# Side-chain swaps in a minibinder against a DUF861 domain-containing protein

The target was a DUF861 domain-containing protein from Actinomycetes.

Target sequence: MIELSVATEDLSLPEDYPLENVLYGTPAAKVQWLRTSTQGEGQLYVGVFTCEPCGVEDELLGDESVYMLEGRMTVEVIGGESVSLGAGDMASFPKGTKTVVHVHEPIKKFFVISG

Starting minibinder: NVEREFRRLKGRLRFYENFIFRPMRARIQALEAALASGDDDPETREELEERLARTKRNLERFEEKFREILPRFLRVRRRRRRERRRRRRRRRRQ

Backbone model:
């Protein structure tokens, strides 16, 4: 049986999400979960993430794909190129990517983490 | 649907364990080991101490969130077990 998740029914209320490696700014991040289960192998997490302007180091513990709903950020990929994302942009980063994320304007992104 | 809620809450708890607690605890152990070796200049040592303190504080915040979610999971798990037991009894009677 295929499990469906739709935002009008299944999106959780916003929860504070403590950011671990903050470089600058006063981070205020929240997550809303749409789906946190999978019928396949591994793990699947789907939701909406918001964050106030800040700089954060992060290493991805799963493949992550994002669609930017609001705001602006630059993802500085260690050992690669930086990617600047505004509303309407999307990006996908493999598990293990080391980044510095620069949130320039309050962001809202839809994300999928798998792996 | 209690089965669906059970799976979603279980997944959230598993996210805390796999993506937050395990990596942060491992990092704390690594930072504590680095500080114990004593082979760092003062600037590097100060940076390691700041990272350790920050990681411990963030772990505590995630543990607080986990403690807020766990009672709901336990209630849903209990409801799920009761519903499964009732379905099994109804099937046996038919």
């Amino acid at each position: 049986m295929i499990e469906l998740s739709v935002a009008t029914e299944d999106l959780s209320l916003p929860e504070d999400y403590p950011l671990e490696n903050v470089l600058y700014g006063t981070p205020a991040a929240k997550v809303q979960w749409l789906r946190t289960s999978t019928q396949g192998e591994g793990q699947l997490y789907v939701g909406v993430f918001t964050c106030e302007p800040c700089g954060v180091e992060d290493e991805l513990l799963g493949d992550e794909s994002v669609y930017m709903l609001e705001g602006r950020m630059t993802v500085e990929v260690i050992g690669g190129e930086s990617v600047s994302l505004g509303a309407g942009d999307m990006a996908s980063f493999p598990k293990g990517t080391k980044t510095v994320v620069h949130v320039h304007e309050p962001i809202k992104k839809f994300f999928v983490i798998s792996g | 649907n209690v089965e669906r809620e059970f799976r979603r809450l279980k997944g959230r708890l598993r996210f805390y364990e796999n993506f937050i607690f395990r990596p942060m605890r491992a990092r704390i152990q690594a930072l504590e080991a680095a500080l114990a070796s004593g082979d760092d200049d003062p600037e590097t040592r100060e940076e390691l101490e700041e990272r350790l303190a920050r990681t411990k504080r963030n772990l505590e915040r995630f543990e607080e969130k986990f403690r807020e979610i766990l009672p709901r999971f336990l209630r849903v798990r209990r409801r799920r077990r009761r519903e499964r037991r009732r379905r099994r009894r109804r099937r046996r009677r038919q």

All structures were predicted, and every effect came from comparing modelled interfaces rather than from measurement.

## 1. R8F, R12A, R27M

On first assessment, R8F, R12A and R27M seemed to hurt predicted binding. These swaps replaced arginines in the binder's first helix with nonpolar residues. Neither the variant nor the starting design could be placed reliably on the target, so no contact explained the decline.

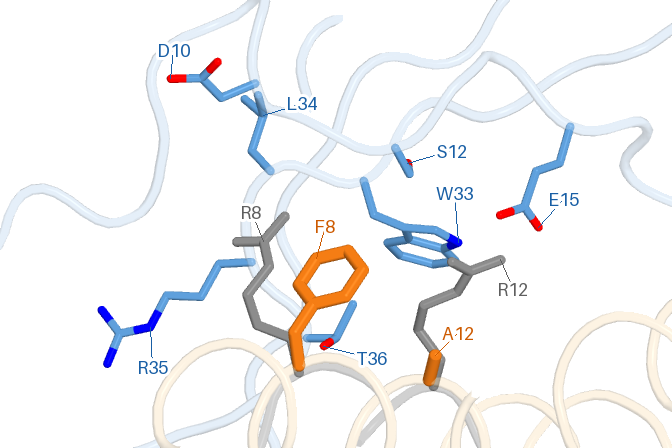
R8F and R12A near target Trp33, Arg35 and Thr36, with old side chains in gray, new ones in orange and target residues in blue. In every panel, a dashed line is a polar contact in that particular model; a bond that most other predictions lack is treated as absent in the text.

## 2. R7K, R14E, F19I

The R7K, R14E and F19I swaps compromised predicted affinity. Within the first helix, they kept one positive charge, reversed another and removed an aromatic ring. The binding position remained unresolved, leaving the cause unclear.

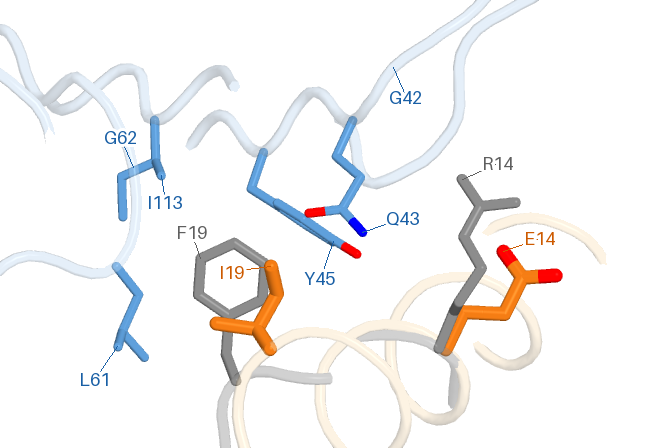
F19I and R14E with target Gln43, Tyr45, Leu61 and Ile113.

## 3. R12N, Y16H, R54H

It appeared that R12N, Y16H and R54H left modelled affinity lower. Smaller polar residues entered both helices, but again no dependable complex emerged from which to read contacts.

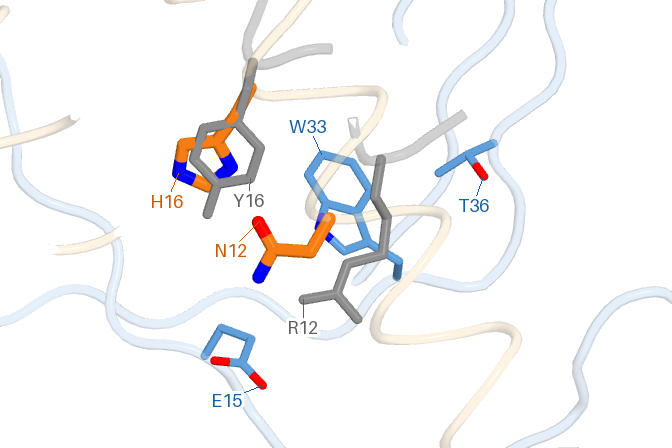
R12N and Y16H with target Glu15, Trp33 and Thr36.

## 4. R8D, F15D, T55S

Under R8D, F15D and T55S, predicted binding was worse. The first helix gained two carboxylates, one at the expense of a hydrophobic ring, and the second lost a methyl group. The placement was too uncertain to explain the result.

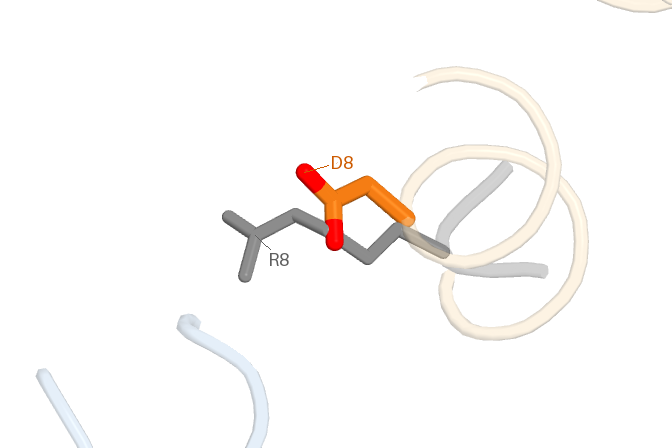
R8D with the old binder superposed on the new pose and no target residue near enough to draw.

## 5. F19V, I20L, R61N

The computed effect of F19V, I20L and R61N on affinity was detrimental. The swaps shrank or reshaped hydrophobic side chains in the first helix and removed a charge from the second. Without a credible pose, the loss had no structural explanation, and the starting design remained the parent sequence.

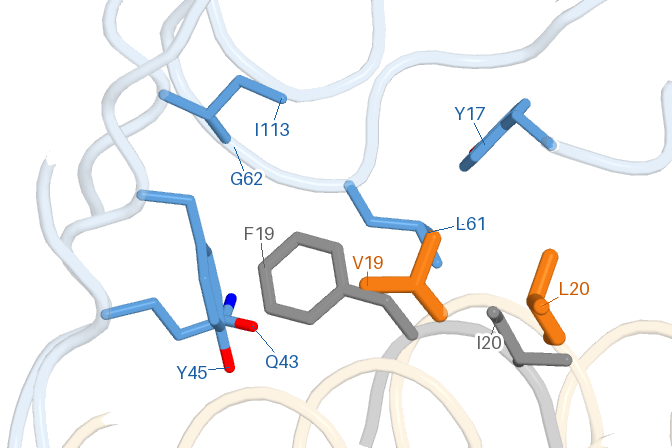
F19V and I20L with target Tyr17, Tyr45, Leu61 and Ile113.

## 6. R12L, N58D

R12L and N58D seemed to help predicted binding greatly, and a defined complex appeared. In the binder's first helix, Leu12 packed against Trp33 on a target strand. In the second, Asp58 lay against Glu20 in a target loop and hydrogen-bonded to the backbone of its neighbor Asn21.

Leucine plausibly covered the indole ring better than charged arginine, small alanine or polar asparagine, although its contribution was not isolated. This variant became the parent sequence.

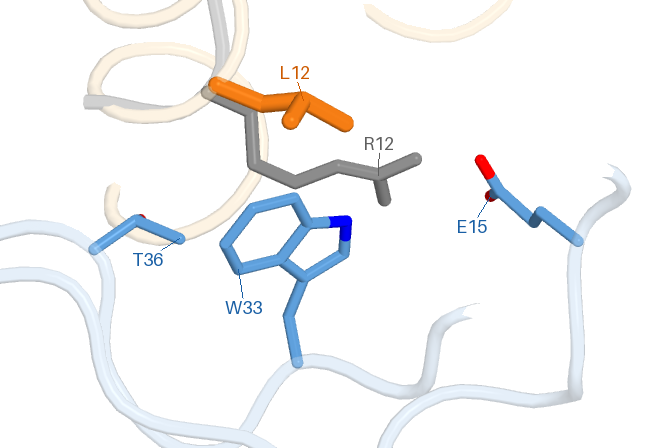
R12L with target Glu15, Trp33 and Thr36.

## 7. N18D, T55S, D58V

The N18D, T55S and D58V swaps boosted predicted affinity substantially. Binder Asp18 kept the hydrogen bond that asparagine had made to target Gln43. Ser55 packed against and hydrogen-bonded to target Glu20, where threonine had made no consistent contact. Val58 gave up the bond to target Asn21 but packed on Pro18 as well as Glu20. Trading a carboxylate beside that glutamate for a hydroxyl partner and nonpolar packing probably suited the loop.

Elsewhere, binder Arg14, Ile20 and Lys65 gained contacts with target Gln43, Tyr17 and the Asp16 backbone, respectively, while Arg8, Arg61 and Lys65 lost others. All three swaps were carried forward.

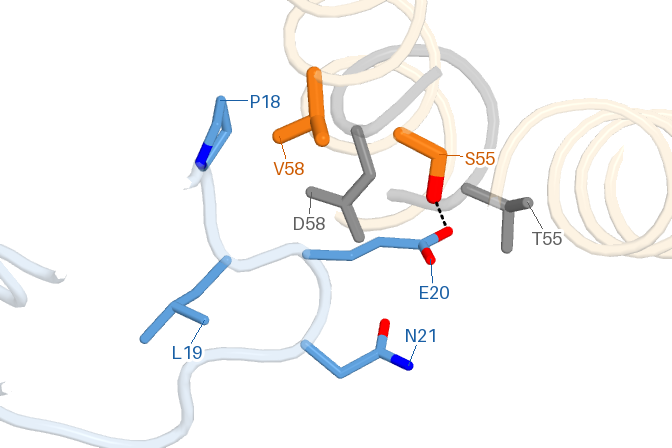
D58V and T55S with target Pro18, Leu19, Glu20 and Asn21.

## 8. R7F, F15I, R54P

It appeared that R7F, F15I and R54P left modelled affinity much lower, and the pose became unreliable. In the parent sequence, Arg7 formed a salt bridge with target Glu3, Phe15 packed among target Tyr17, Trp33 and Tyr45, and Arg54 rested on target Glu20. Losing the charge pair, losing the ring or placing proline in the second helix could each have contributed.

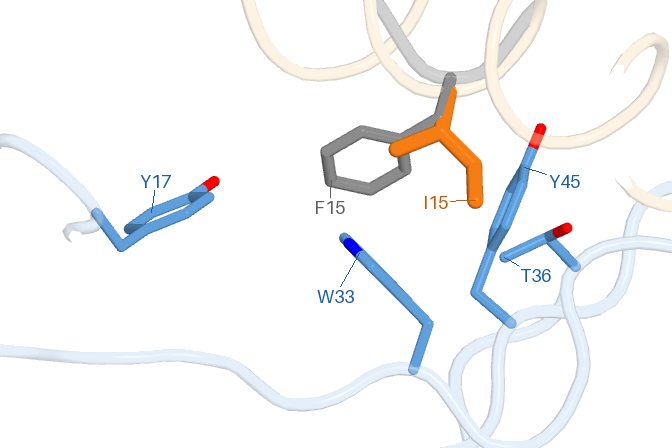
F15I superposed on the earlier pose, with target Tyr17, Trp33, Thr36 and Tyr45.

## 9. R7F, F15Y, K65I

Under R7F, F15Y and K65I, predicted binding was far worse, and the binder adopted a different pose. Phe7 found no stable replacement for the Glu3 salt bridge. Binder Tyr15 left the aromatic cluster for target Leu4, while Ile65 packed on target Leu44 and Val112 instead of bonding to the Asp16 backbone. The cluster may not have accommodated an added hydroxyl, but the two lost charges offered an equally plausible explanation.

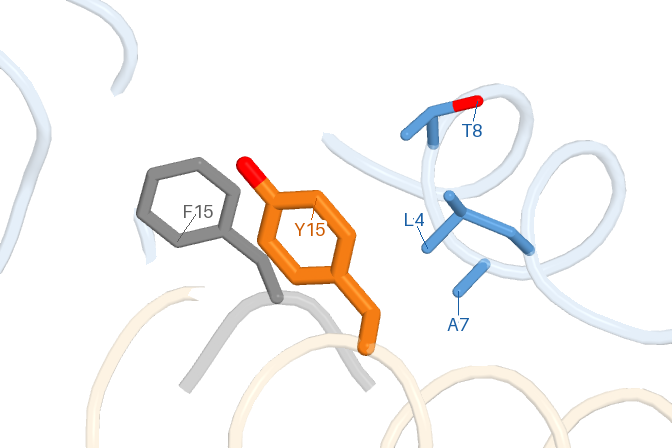
F15Y with the old binder superposed on the new pose, alongside target Leu4, Ala7 and Thr8.

## 10. R14K, R27H, R61Q

The expected effect of R14K, R27H and R61Q on affinity was detrimental. Binder Lys14 and Gln61 preserved the packing on target Gln43 and Pro18, respectively. His27, however, made a hydrogen bond to target Glu20 where arginine had formed a salt bridge, and binder Ile20 lost its packing on target Tyr17. The weaker charge pairing was a likely contributor.

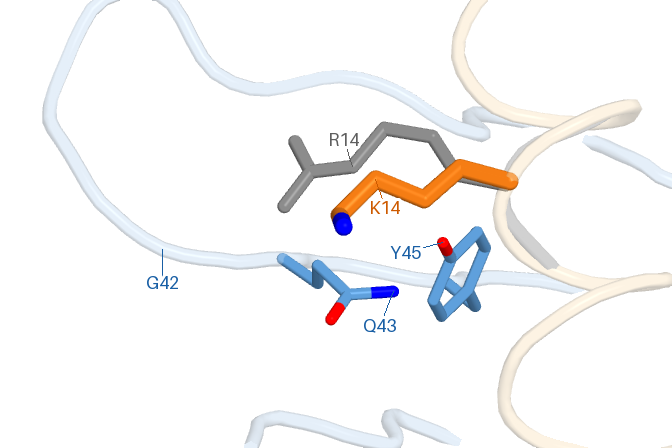
R14K with target Gly42, Gln43 and Tyr45.

## 11. R8N, L12G, Y16R

R8N, L12G and Y16R seemed to hurt predicted binding severely, leaving no trustworthy pose. Binder Arg8 had hydrogen-bonded to the backbone of target Asp10, Trp33 and Leu34, and Leu12 had covered Trp33, whereas Tyr16 had only grazed target Glu15. Asparagine probably lacked arginine's reach, while glycine offered no packing surface and may have loosened the helix.

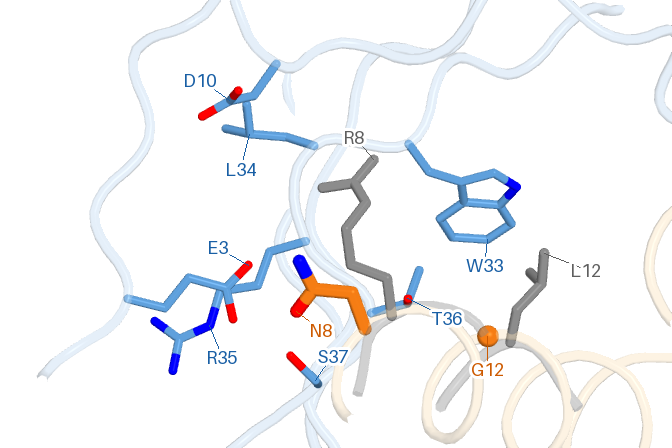
R8N and L12G superposed on the earlier pose, with target Asp10, Trp33, Leu34 and Thr36.

## 12. R8E, Q29A, F62W

The R8E, Q29A and F62W swaps boosted predicted affinity. Binder Glu8 relinquished arginine's bonds to target Asp10, Trp33 and Leu34, but kept its backbone bond to Thr36. It now packed on target Arg35 and Thr36 and hydrogen-bonded to the side chains and backbone of Thr36 and Ser37, whose hydroxyl and amide groups are natural carboxylate partners.

Binder Trp62 retained phenylalanine's packing on target Tyr17 and Pro18 and added a bond to the Pro18 backbone, presumably through its indole NH. Position 29 made no lasting target contact in either form. Binder Val58 also reached target Leu19, and Lys65 gained packing on Pro18 and a salt bridge with Glu15, although Ile20 drew back from target Tyr17. The three swaps entered the parent sequence together, their separate contributions unresolved.

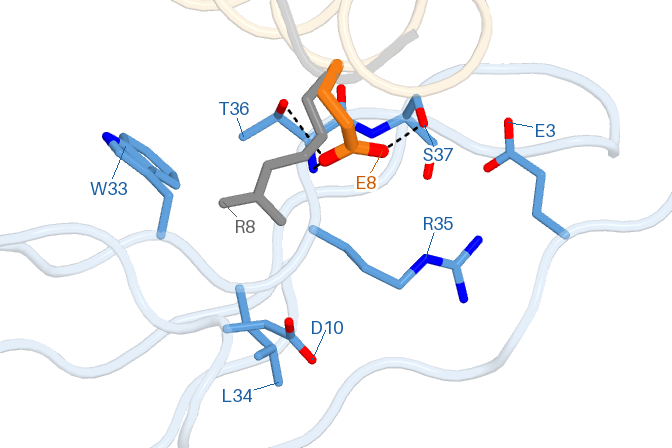
R8E with target Asp10, Trp33, Leu34, Arg35, Thr36 and Ser37.

## 13. M24K, R54E, R61Q

It appeared that M24K, R54E and R61Q left modelled affinity about where it was. Binder Lys24 turned methionine's packing on target Glu20 into a salt bridge. Glu54, replacing a marginally engaged arginine, packed on Glu20 and bonded to the backbone of target Asn21 and Val22. Gln61 stayed on target Pro18, but Ser55 lost its packing on Glu20. The new bonds may have been offset by placing like charges together, and the swaps were not retained.

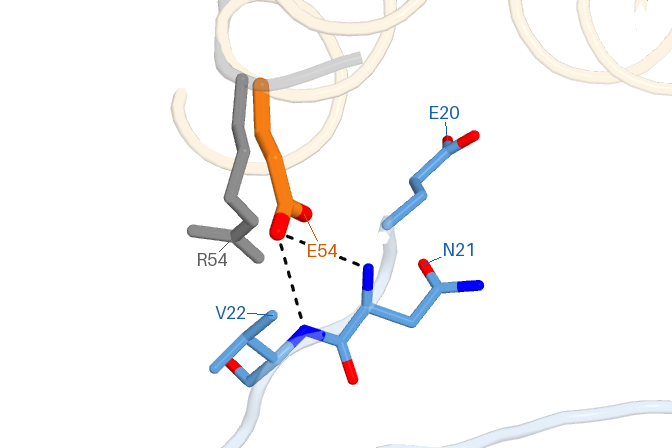
R54E with target Glu20, Asn21 and Val22.

## 14. R7T, G11L, R14Y

Under R7T, G11L and R14Y, predicted binding was much worse. Binder Thr7 lost the salt bridge to target Glu3 and merely brushed Thr36, while Tyr14 remained peripheral, as arginine had been. Leu11 kept glycine's backbone bond to target Tyr45 but added bulk against Thr36 and Ser37. Binder Glu8 lost its packing on Arg35 and hydrogen bonds to Thr36, suggesting that leucine crowded it.

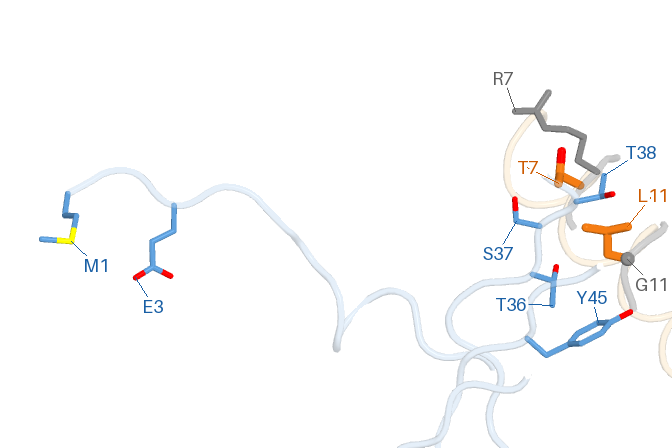
G11L and R7T with target Glu3, Thr36, Ser37 and Tyr45.

## 15. L12E, D18M, P23N

The computed effect of L12E, D18M and P23N on affinity was strongly detrimental. Binder Glu12 packed on and hydrogen-bonded to target Trp33, but lost leucine's contact with Thr36 and brought a negative charge close to Glu15. Met18 forfeited the bond to target Gln43, and Asn23 scarcely reached Leu61, where proline had packed. Each swap seemed to mismatch the polarity of its surroundings.

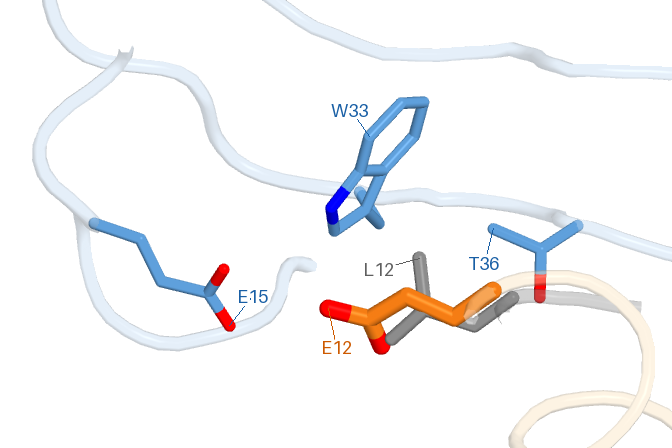
L12E with target Glu15, Trp33 and Thr36.

## 16. E3D, R51Y, K65E

E3D, R51Y and K65E seemed to hurt predicted binding sharply, and the placement became uncertain. Binder Glu3 had hardly contacted the target, but Arg51 and Lys65 had formed salt bridges with target Glu57 and Glu15, respectively. Removing both cations probably mattered most, especially as a glutamate at 65 would have faced the target's acidic Glu15 and Asp16.

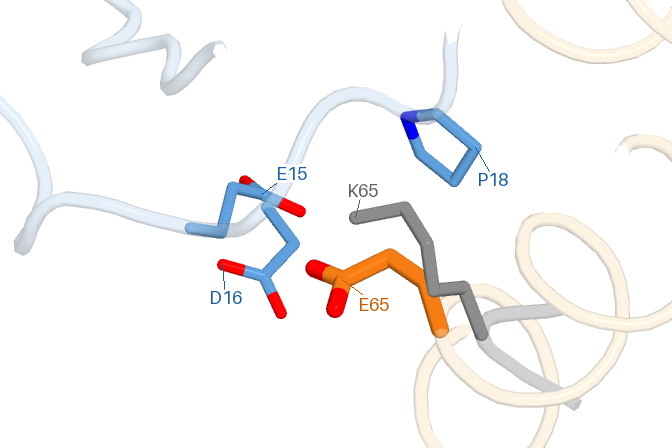
K65E superposed on the earlier pose, with target Glu15, Asp16 and Pro18.

## 17. F19L, I20V, R51Y

The F19L, I20V and R51Y swaps greatly compromised predicted affinity. Binder Phe19 had spanned target Tyr45, Leu61 and Ile113, whereas leucine reached only Leu61. Val20 lost isoleucine's faint contact with target Tyr17. Tyr51 packed on and bonded to target Asn21 in place of the Glu57 salt bridge. This new contact apparently failed to make up for the lost packing and charge pairing.

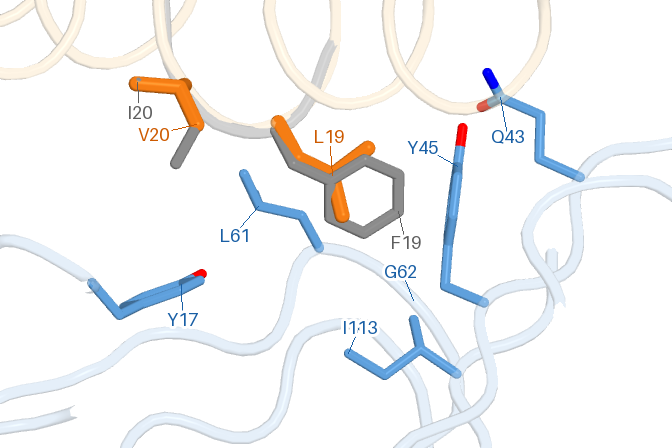
F19L and I20V with target Tyr17, Tyr45, Leu61 and Ile113.

## 18. I20E, R54E

It appeared that I20E and R54E left modelled affinity far lower. Binder Glu20 packed on and hydrogen-bonded to target Tyr17, Glu54 bonded to the target Asn21 backbone, and Phe19 gained contact with target Gly62. However, binder Gly11 and Phe15 lost their backbone bonds to target Tyr45, and Ser55 lost its packing on target Glu20.

Because R54E had been tolerated in variant 13, I20E was the likelier cause, perhaps by shifting the first helix. That earlier variant also carried Lys24, however, which may have balanced the added negative charge.

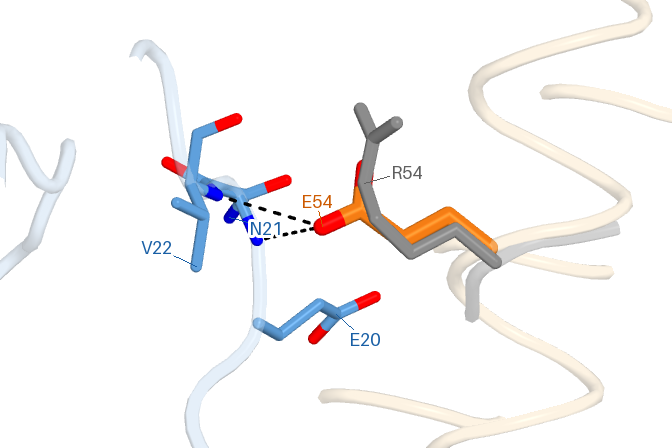
R54E with target Glu20, Asn21 and Val22.

## 19. G11Y, F15V, D18S

Under G11Y, F15V and D18S, predicted binding was far worse, with no reliable pose. Tyrosine added bulk where binder Gly11 had approached target Tyr45, valine removed the ring from the aromatic cluster, and serine shortened the side chain that had bonded to target Gln43. Crowding and lost packing were plausible but inseparable causes.

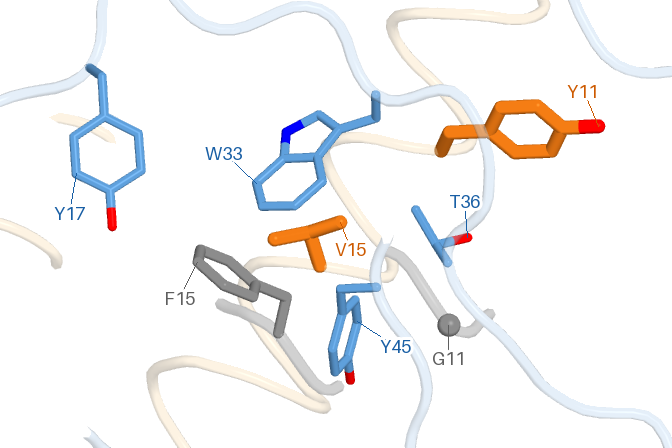
F15V and G11Y with target Tyr17, Trp33, Thr36 and Tyr45.

## Final design and interface preferences

Variant 12 was the best overall, with a confidently modelled interface and far better predicted binding than the start. It carried R8E, R12L, N18D, Q29A, T55S, N58V and F62W.

Final sequence: NVEREFRELKGLLRFYEDFIFRPMRARIAALEAALASGDDDPETREELEERLARSKRVLERWEEKFREILPRFLRVRRRRRRERRRRRRRRRRQ

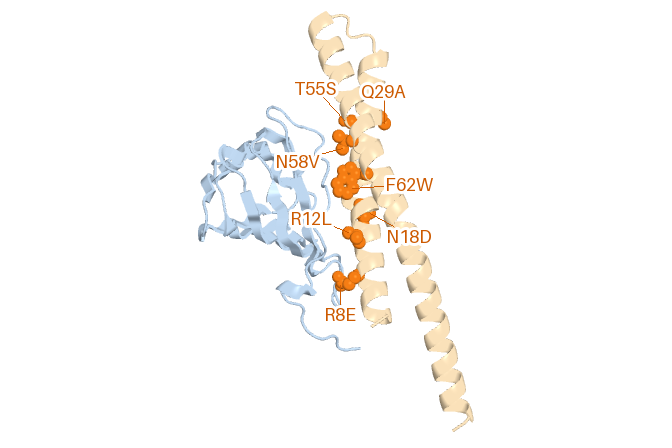
The final complex, with the target in pale blue, the binder in pale orange and side chains differing from the start as orange spheres.

Since swaps were always combined, the preference at each position remained an inference. In the binder's first helix, the predictions favored a hydrophobic center: Leu12 on target Trp33, Phe15 among Tyr17, Trp33 and Tyr45, Phe19 across Tyr45, Leu61 and Ile113, and Pro23 on Leu61. Glycine at 11 left room beside Tyr45, while binder Glu8 and Asp18 supplied hydrogen-bond acceptors for target Thr36 and Ser37 and for Gln43, respectively.

In the second helix, they favored nonpolar Val58 and Trp62 against the target loop from Tyr17 to Glu20, with a small hydroxyl side chain at 55. Around these patches, binder Arg7, Arg27, Arg51 and Lys65 paired with target Glu3, Glu20, Glu57 and Glu15, respectively.

The predictions disfavored variants that removed those positive charges, enlarged position 11, replaced either central phenylalanine or put acidic residues at binder positions 12, 20 or 65. New hydrogen bonds did not rescue variants that also gave up central packing, salt bridges or the backbone bonds to target Tyr45.